# Mutating an antibody Fv against a DUF4351 protein

The target is a DUF4351 domain-containing protein from Synechococcus elongatus.

Target sequence (possibly one domain of the protein): MPYITSIERISREEGRQEGRAEGFQQGEVAVVLRLLNRRLGQLSPAQTAQIQGLALEQVEELSESLLDFESIADLENWFSRQ

Starting Fv, numbered sequentially along each chain: VH: QVQLVQSGAEVVKPGASVKVSCKASGYTITSSFMHWVRQAPGQGLEWIGSIHIYYDLTNYAQKFQGRATLTVDTSISTAYMELSRLRSDDTAVYYCTRDPSGPPGGLGVWGKGTTVTVSS VL: DIVMTQTPLSLSVTPGQPASISCKSSQSLVHSGGGSFLSWYLQKPGQSPQSLIYKASNRASGVPDRFSGSGSGTDFTLKISRVEAEDVGVYYCGQNLQWPLTFGSGTKVEIK

Structure prediction before any mutation:
Amino acid sequence: MPYITSIERISREEGRQEGRAEGFQQGEVAVVLRLLNRRLGQLSPAQTAQIQGLALEQVEELSESLLDFESIADLENWFSRQ
Amino acid sequence: QVQLVQSGAEVVKPGASVKVSCKASGYTITSSFMHWVRQAPGQGLEWIGSIHIYYDLTNYAQKFQGRATLTVDTSISTAYMELSRLRSDDTAVYYCTRDPSGPPGGLGVWGKGTTVTVSS
Amino acid sequence: DIVMTQTPLSLSVTPGQPASISCKSSQSLVHSGGGSFLSWYLQKPGQSPQSLIYKASNRASGVPDRFSGSGSGTDFTLKISRVEAEDVGVYYCGQNLQWPLTFGSGTKVEIK
């Protein structure tokens, strides 16, 4: 193809932005999971999977809320309000 | 494209150990659970254990606690399952499989299996 | 441990006819954040297992829409709307709600 359309350029930019957001999400999830496991003990597979699937904004909210968690019940209550 | 390539068949004697490898490609091995599942001849599926490198979590079925060891060498993207003090009822095909939490579809990638035969 | 009970243990189906497989768990597979953590797998003859359904009703990538999963809590069903020759094998359900991960004993599906 001798040239690139505006649509093709927009699609490439959207792909790059999605890659950066995904990378931030993975990094924050890793930290949040370490903190939760240390603070609350071993999480279940379902709890772990749910956290891994959270949107970046939800992971950030969880990272702030976990500072007040005292038990697994607090994590479960947080899940139920999402 | 995600692939899990397992090491070849093993024939071992009772009392020995075996170490099965599972080389991952197409994703970062440290970012999801790697599970190990075995299947004895003519039998169903049995979970051995799981490992997640990022948050340093390793879990074993009670039956394998103390005999199974799961590790990952991140430099070569390879997971290992070692089983010690082997006995005849450990004869099985051993599979590695990736955590279903990946988007979308989750658990869709299984290794081809490694046949371990415990024979005197 | 969560016990997973599959019925039937074997099933012989005429090509083109529907098939239904039941999986029951000894306790609820519903997570407080939502969803039932139940998966279905197919092991074709001579092959490793492959994922069909996750979280009770979601088809894995590449799985034909003749496969559908339903159910919540403790009772789950896998349906094949029109069985084809390539669907022959052993079907397993499994739970990943909690450790240890556990599986049903399998349902062998054959073509008659």

All structures and effects on binding described here come from computation, and none has been measured.

## 1. Heavy-chain F33E

Heavy-chain F33E, in CDR-H1, is predicted to compromise binding. The phenylalanine rests against target T48, whereas the glutamate candidate cannot be placed reliably on the target. A charge is probably a poor substitute for a nonpolar contact here. The starting design remains the baseline.

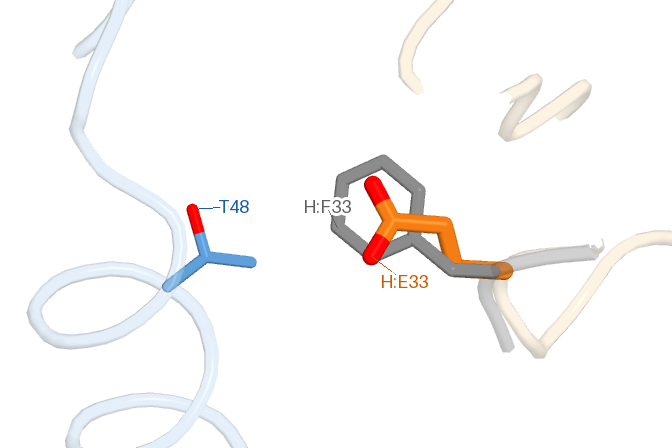
Heavy-chain F33E overlaid on the earlier pose near target T48, with the old side chain gray, the new one orange and target residues blue. In every panel, a dashed line is a polar contact in that particular model; only those that persist from model to model count as bonds in the text.

## 2. Light-chain F37T

Relative to the baseline, light-chain F37T is expected to bind worse. This CDR-L1 phenylalanine covers target A46, and with threonine the model finds no dependable pose. Alanine offers only a methyl group, so its partner may need to supply both reach and a broad surface. The mutation is dropped.

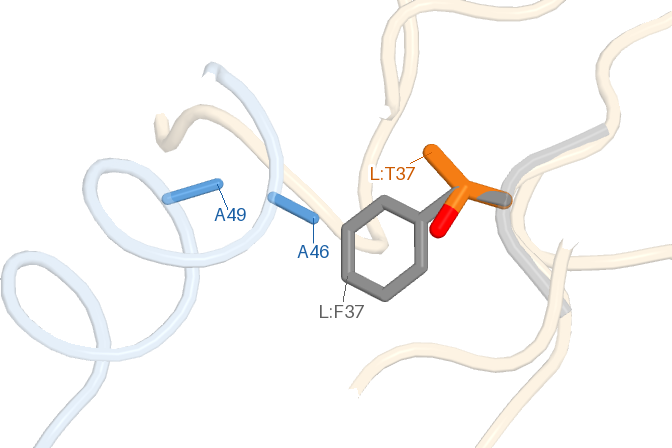
Light-chain F37T overlaid on the earlier pose, with target A46 and A49.

## 3. Light-chain H31Q

With light-chain H31Q, in CDR-L1, modelled binding moves upward. Histidine lies against target A46, Q47, Q50 and F79 and hydrogen-bonds to Q50. Glutamine keeps the A46 contact and the Q50 bond, gives up Q47 and F79, and adds a hydrogen bond to target E76. Next door, light-chain S32 trades its bond to E76 for a backbone bond to Q50.

A flexible amide that both donates and accepts hydrogen bonds may suit this polar patch better than a ring. This candidate becomes the baseline.

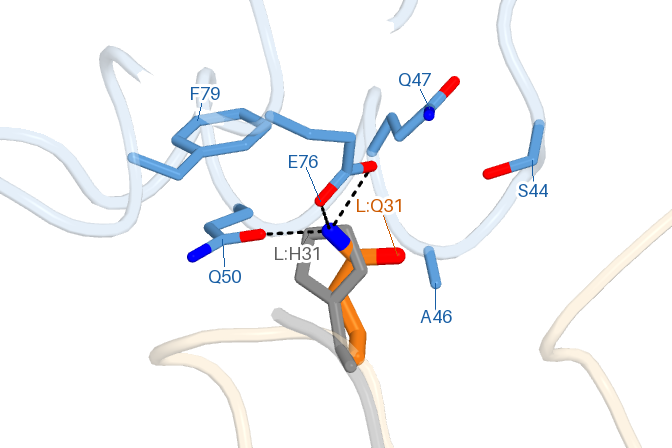
Light-chain H31Q among target A46, Q47, Q50, E76 and F79.

## 4. Light-chain L97Y

Light-chain L97Y, in CDR-L3, appears to boost predicted binding. Leucine engages target S44 and A46 through its backbone. Tyrosine loses the S44 hydrogen bond but keeps the backbone-to-backbone bond with A46 and now nestles against that residue too. The added cover over A46 plausibly outweighs the lost bond, and the mutation is carried forward.

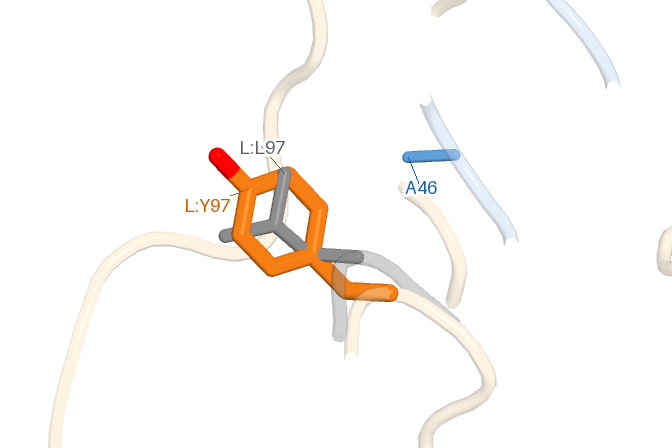
Light-chain L97Y beside target A46.

## 5. Heavy-chain F33L

Heavy-chain F33L is predicted to bind better than the baseline. In the current complex the phenylalanine only grazes target T48, while leucine settles against both P45 and T48.

Other contacts shift too. Heavy-chain H52 gains a hydrogen bond to target Q52, and the backbones of light-chain G33 and N96 bond to target Q50 and the A46 backbone, respectively. Heavy-chain Y55 loses its bond to Q52, and heavy-chain D56 loses its contact with target R34 and its salt bridge to R38. A compact nonpolar side chain may let the Fv seat more snugly on this helix. The mutation joins the baseline.

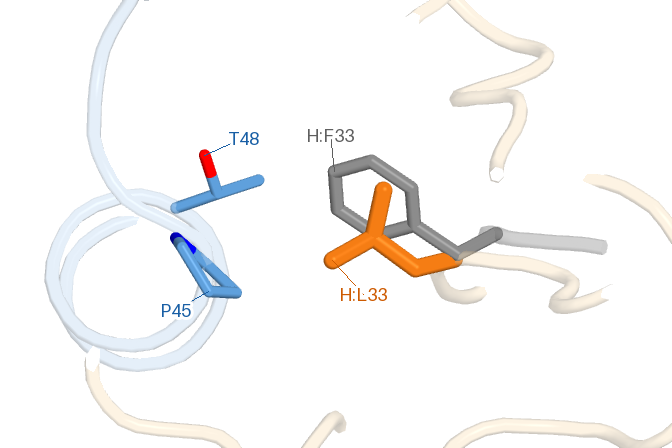
Heavy-chain F33L with target P45 and T48, the old binder overlaid on the new pose.

## 6. Heavy-chain L33W

After heavy-chain L33W, computed binding falls. Tryptophan gives up leucine's close fit with target P45 and T48 and merely brushes T48 and Q52. The hydrogen bonds just gained by heavy-chain H52 and light-chain G33 and N96 disappear. Heavy-chain Y55 picks up contacts with target V29 and Q52, and heavy-chain D56 with R34, but these apparently do not compensate. This partial reversal suggests that bulk disturbs the seating, and leucine stays.

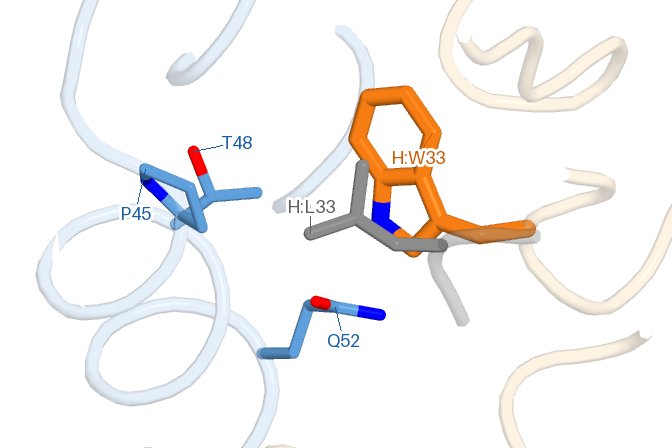
Heavy-chain L33W near target P45, T48 and Q52.

## 7. Light-chain W99M

Light-chain W99M, in CDR-L3, is predicted to compromise binding severely. Tryptophan hydrogen-bonds to the backbone of target L43 and lies across S44 and P45, where a loop enters a helix. With methionine, no trustworthy pose emerges. Methionine has neither a flat ring nor a side-chain hydrogen-bond donor, and either loss could matter. Tryptophan is retained.

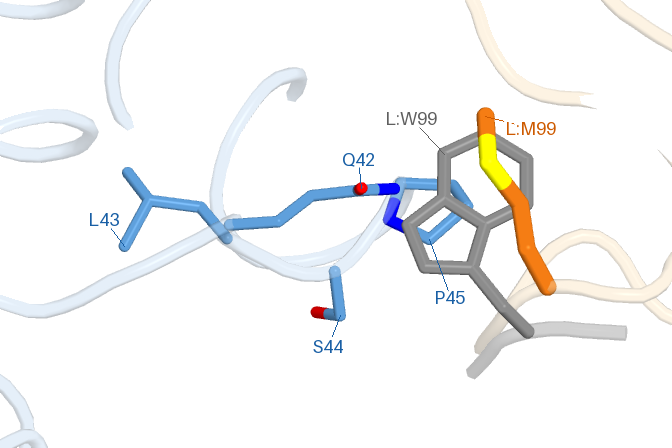
Light-chain W99M beside target Q42, L43, S44 and P45.

## 8. Heavy-chain P103Q

Heavy-chain P103Q, in CDR-H3, is expected to bind about as well as the baseline. Proline sits against target Q52 and G53, while glutamine makes only glancing contact with Q52. Elsewhere, the backbone of heavy-chain Y54 gains a hydrogen bond to target R34. The changes may offset each other, or the proline contact may contribute little. The baseline stands.

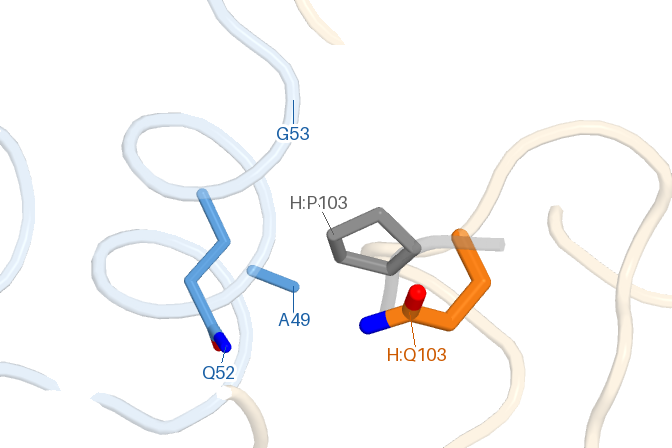
Heavy-chain P103Q near target A49, Q52 and G53.

## 9. Heavy-chain Y55Q

Heavy-chain Y55Q, in CDR-H2, moves modelled binding neither up nor down. Tyrosine leans on target L33, and glutamine instead hydrogen-bonds to target R34. This helix offers both nonpolar and polar partners, which seem to be of similar value here. The mutation is not kept.

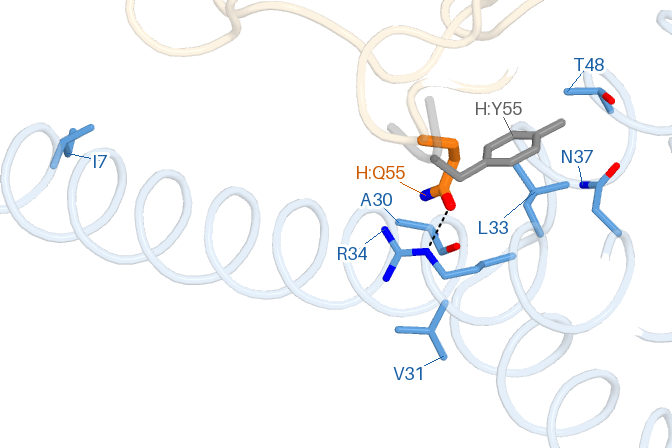
Heavy-chain Y55Q with target residues including A30, L33, R34 and N37.

## 10. Light-chain F37L

Light-chain F37L is predicted to weaken binding sharply. As with threonine, replacing the ring that covers target A46 leaves the model unable to settle on a pose. Leucine is strongly hydrophobic, so that property alone seems insufficient, and phenylalanine's length or flat face probably matters. Phenylalanine stays.

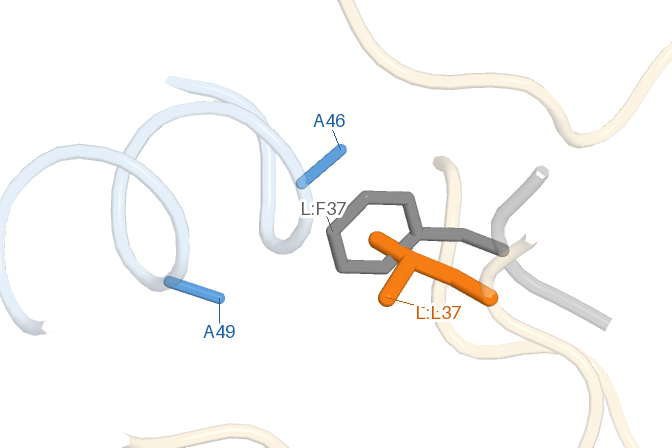
Light-chain F37L overlaid near target A46 and A49.

## 11. Heavy-chain S31N

Relative to the baseline, heavy-chain S31N is expected to bind much the same. This CDR-H1 serine is only just in contact with target Q52, and asparagine forms a hydrogen bond to it through the backbone. An exposed bond competes with water, which may explain the lack of gain. The baseline is unchanged.

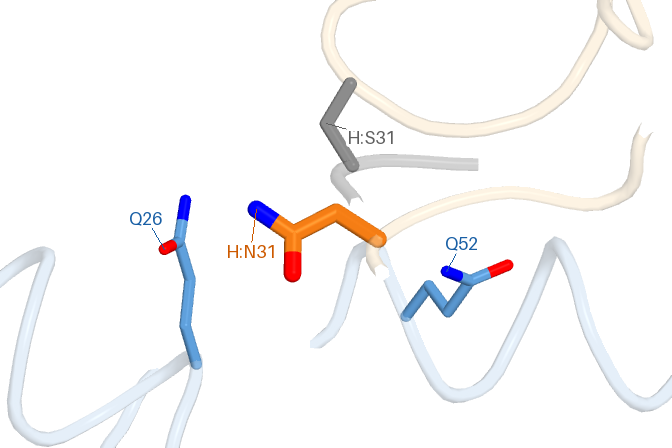
Heavy-chain S31N near target Q26 and Q52.

## 12. Heavy-chain Y54L

With heavy-chain Y54L, in CDR-H2, computed binding holds level. Leucine preserves tyrosine's contact with target A30 and adds a backbone hydrogen bond to target R34, while light-chain W99 loses touch with target S44. An aromatic ring seems unnecessary here, but replacing it brings no advantage, so the mutation is set aside.

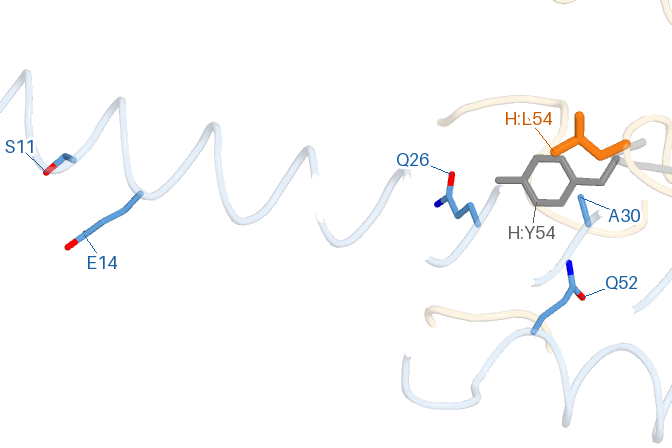
Heavy-chain Y54L with target residues including Q26, A30 and Q52.

## 13. Heavy-chain T30Q

Heavy-chain T30Q, in CDR-H1, appears neutral for predicted binding. Neither threonine nor glutamine makes a lasting contact with the target, so the longer side chain presumably finds no partner. Threonine remains.

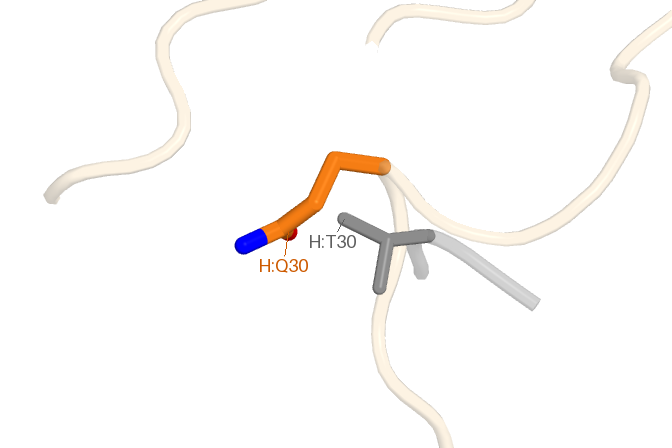
Heavy-chain T30Q, with the old binder overlaid on the new pose and no target residue close enough to draw.

## 14. Light-chain S32N

Light-chain S32N, in CDR-L1, is predicted to roughly match the baseline. In the current complex, serine again hydrogen-bonds to target E76, and its backbone bonds to Q50. Asparagine keeps the Q50 bond, switches to the backbone of E76 and also bonds to target S80. Either small polar residue seems to serve this patch, and serine is kept.

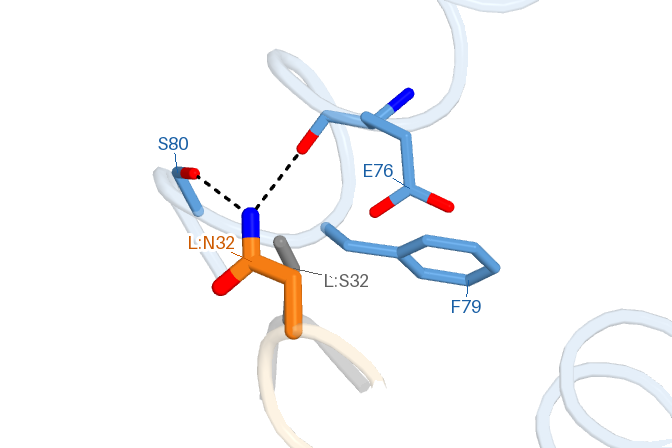
Light-chain S32N beside target E76, F79 and S80.

## 15. Heavy-chain Y54N

After heavy-chain Y54N, modelled binding stays about where it was. Asparagine gives up tyrosine's contact with target A30 and, like leucine, makes a backbone hydrogen bond to target R34. Since aromatic, aliphatic and polar residues fare alike, the A30 contact is probably dispensable. The baseline carries on.

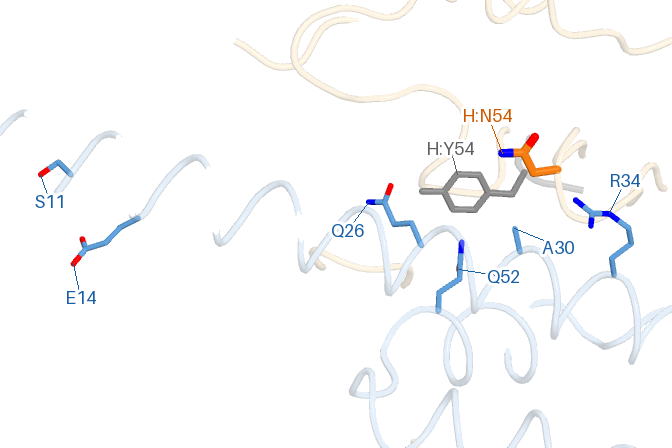
Heavy-chain Y54N with target residues including Q26, A30 and R34.

## 16. Heavy-chain T28R

Heavy-chain T28R, in CDR-H1, is predicted to have little effect on binding. Threonine has no consistent target partner, whereas arginine reaches target Q26 with a hydrogen bond. Restraining a long, flexible side chain at the edge of the interface may cost about what the bond returns. The mutation is not adopted.

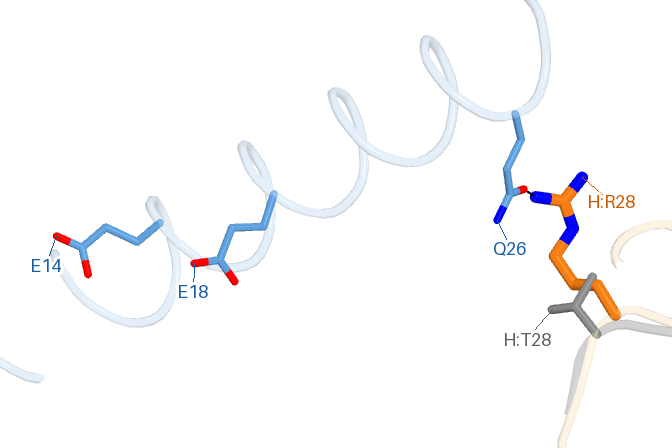
Heavy-chain T28R near target E14, E18 and Q26.

## The resulting design

The best design is candidate 5, which carries light-chain H31Q and L97Y and heavy-chain F33L. It is predicted to bind far better than the start, although confidence in its modelled interface is moderate.

Final sequence: VH: QVQLVQSGAEVVKPGASVKVSCKASGYTITSSLMHWVRQAPGQGLEWIGSIHIYYDLTNYAQKFQGRATLTVDTSISTAYMELSRLRSDDTAVYYCTRDPSGPPGGLGVWGKGTTVTVSS VL: DIVMTQTPLSLSVTPGQPASISCKSSQSLVQSGGGSFLSWYLQKPGQSPQSLIYKASNRASGVPDRFSGSGSGTDFTLKISRVEAEDVGVYYCGQNYQWPLTFGSGTKVEIK

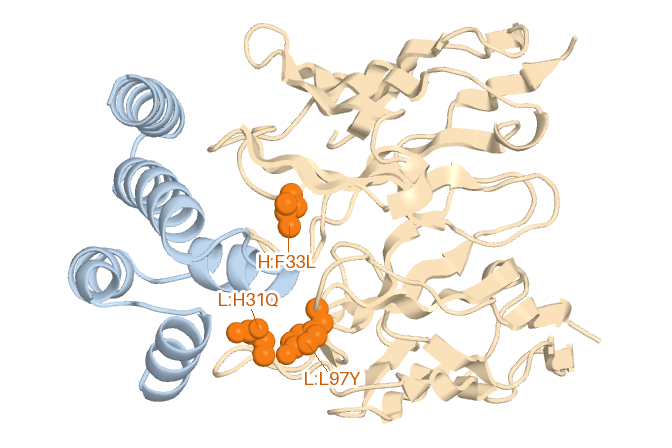
The whole final complex, with the target pale blue, the binder pale orange and side chains that differ from the start as orange spheres.

## What this target wants from a binder

The predictions favor a close fit around target L43 to T48, where the loop enters a helix. Light-chain W99 bonds to the L43 backbone and covers S44 and P45, light-chain L101 also meets P45, and light-chain F37 covers A46. Heavy-chain position 33 does best with a compact nonpolar residue, leucine, against P45 and T48. Tyrosine is preferred to leucine at light-chain 97, though its A46 contact is not evident in the final model, where light-chain N96 supplies the backbone bond.

Target Q50 and E76 favor hydrogen-bonding partners: glutamine at light-chain 31 and serine or asparagine at 32, supported by the backbone of light-chain G33. Heavy-chain H52 bonds to target Q52, and heavy-chain L57 and N59 engage target Q42, but these positions were not varied.

The predictions argue against giving up the rings of light-chain F37 and W99, and against glutamate or a bulky aromatic at heavy-chain 33. Heavy-chain positions 28, 30, 31, 54, 55 and 103 tolerate the substitutions tried, but new hydrogen bonds there bring no clear gain in predicted binding.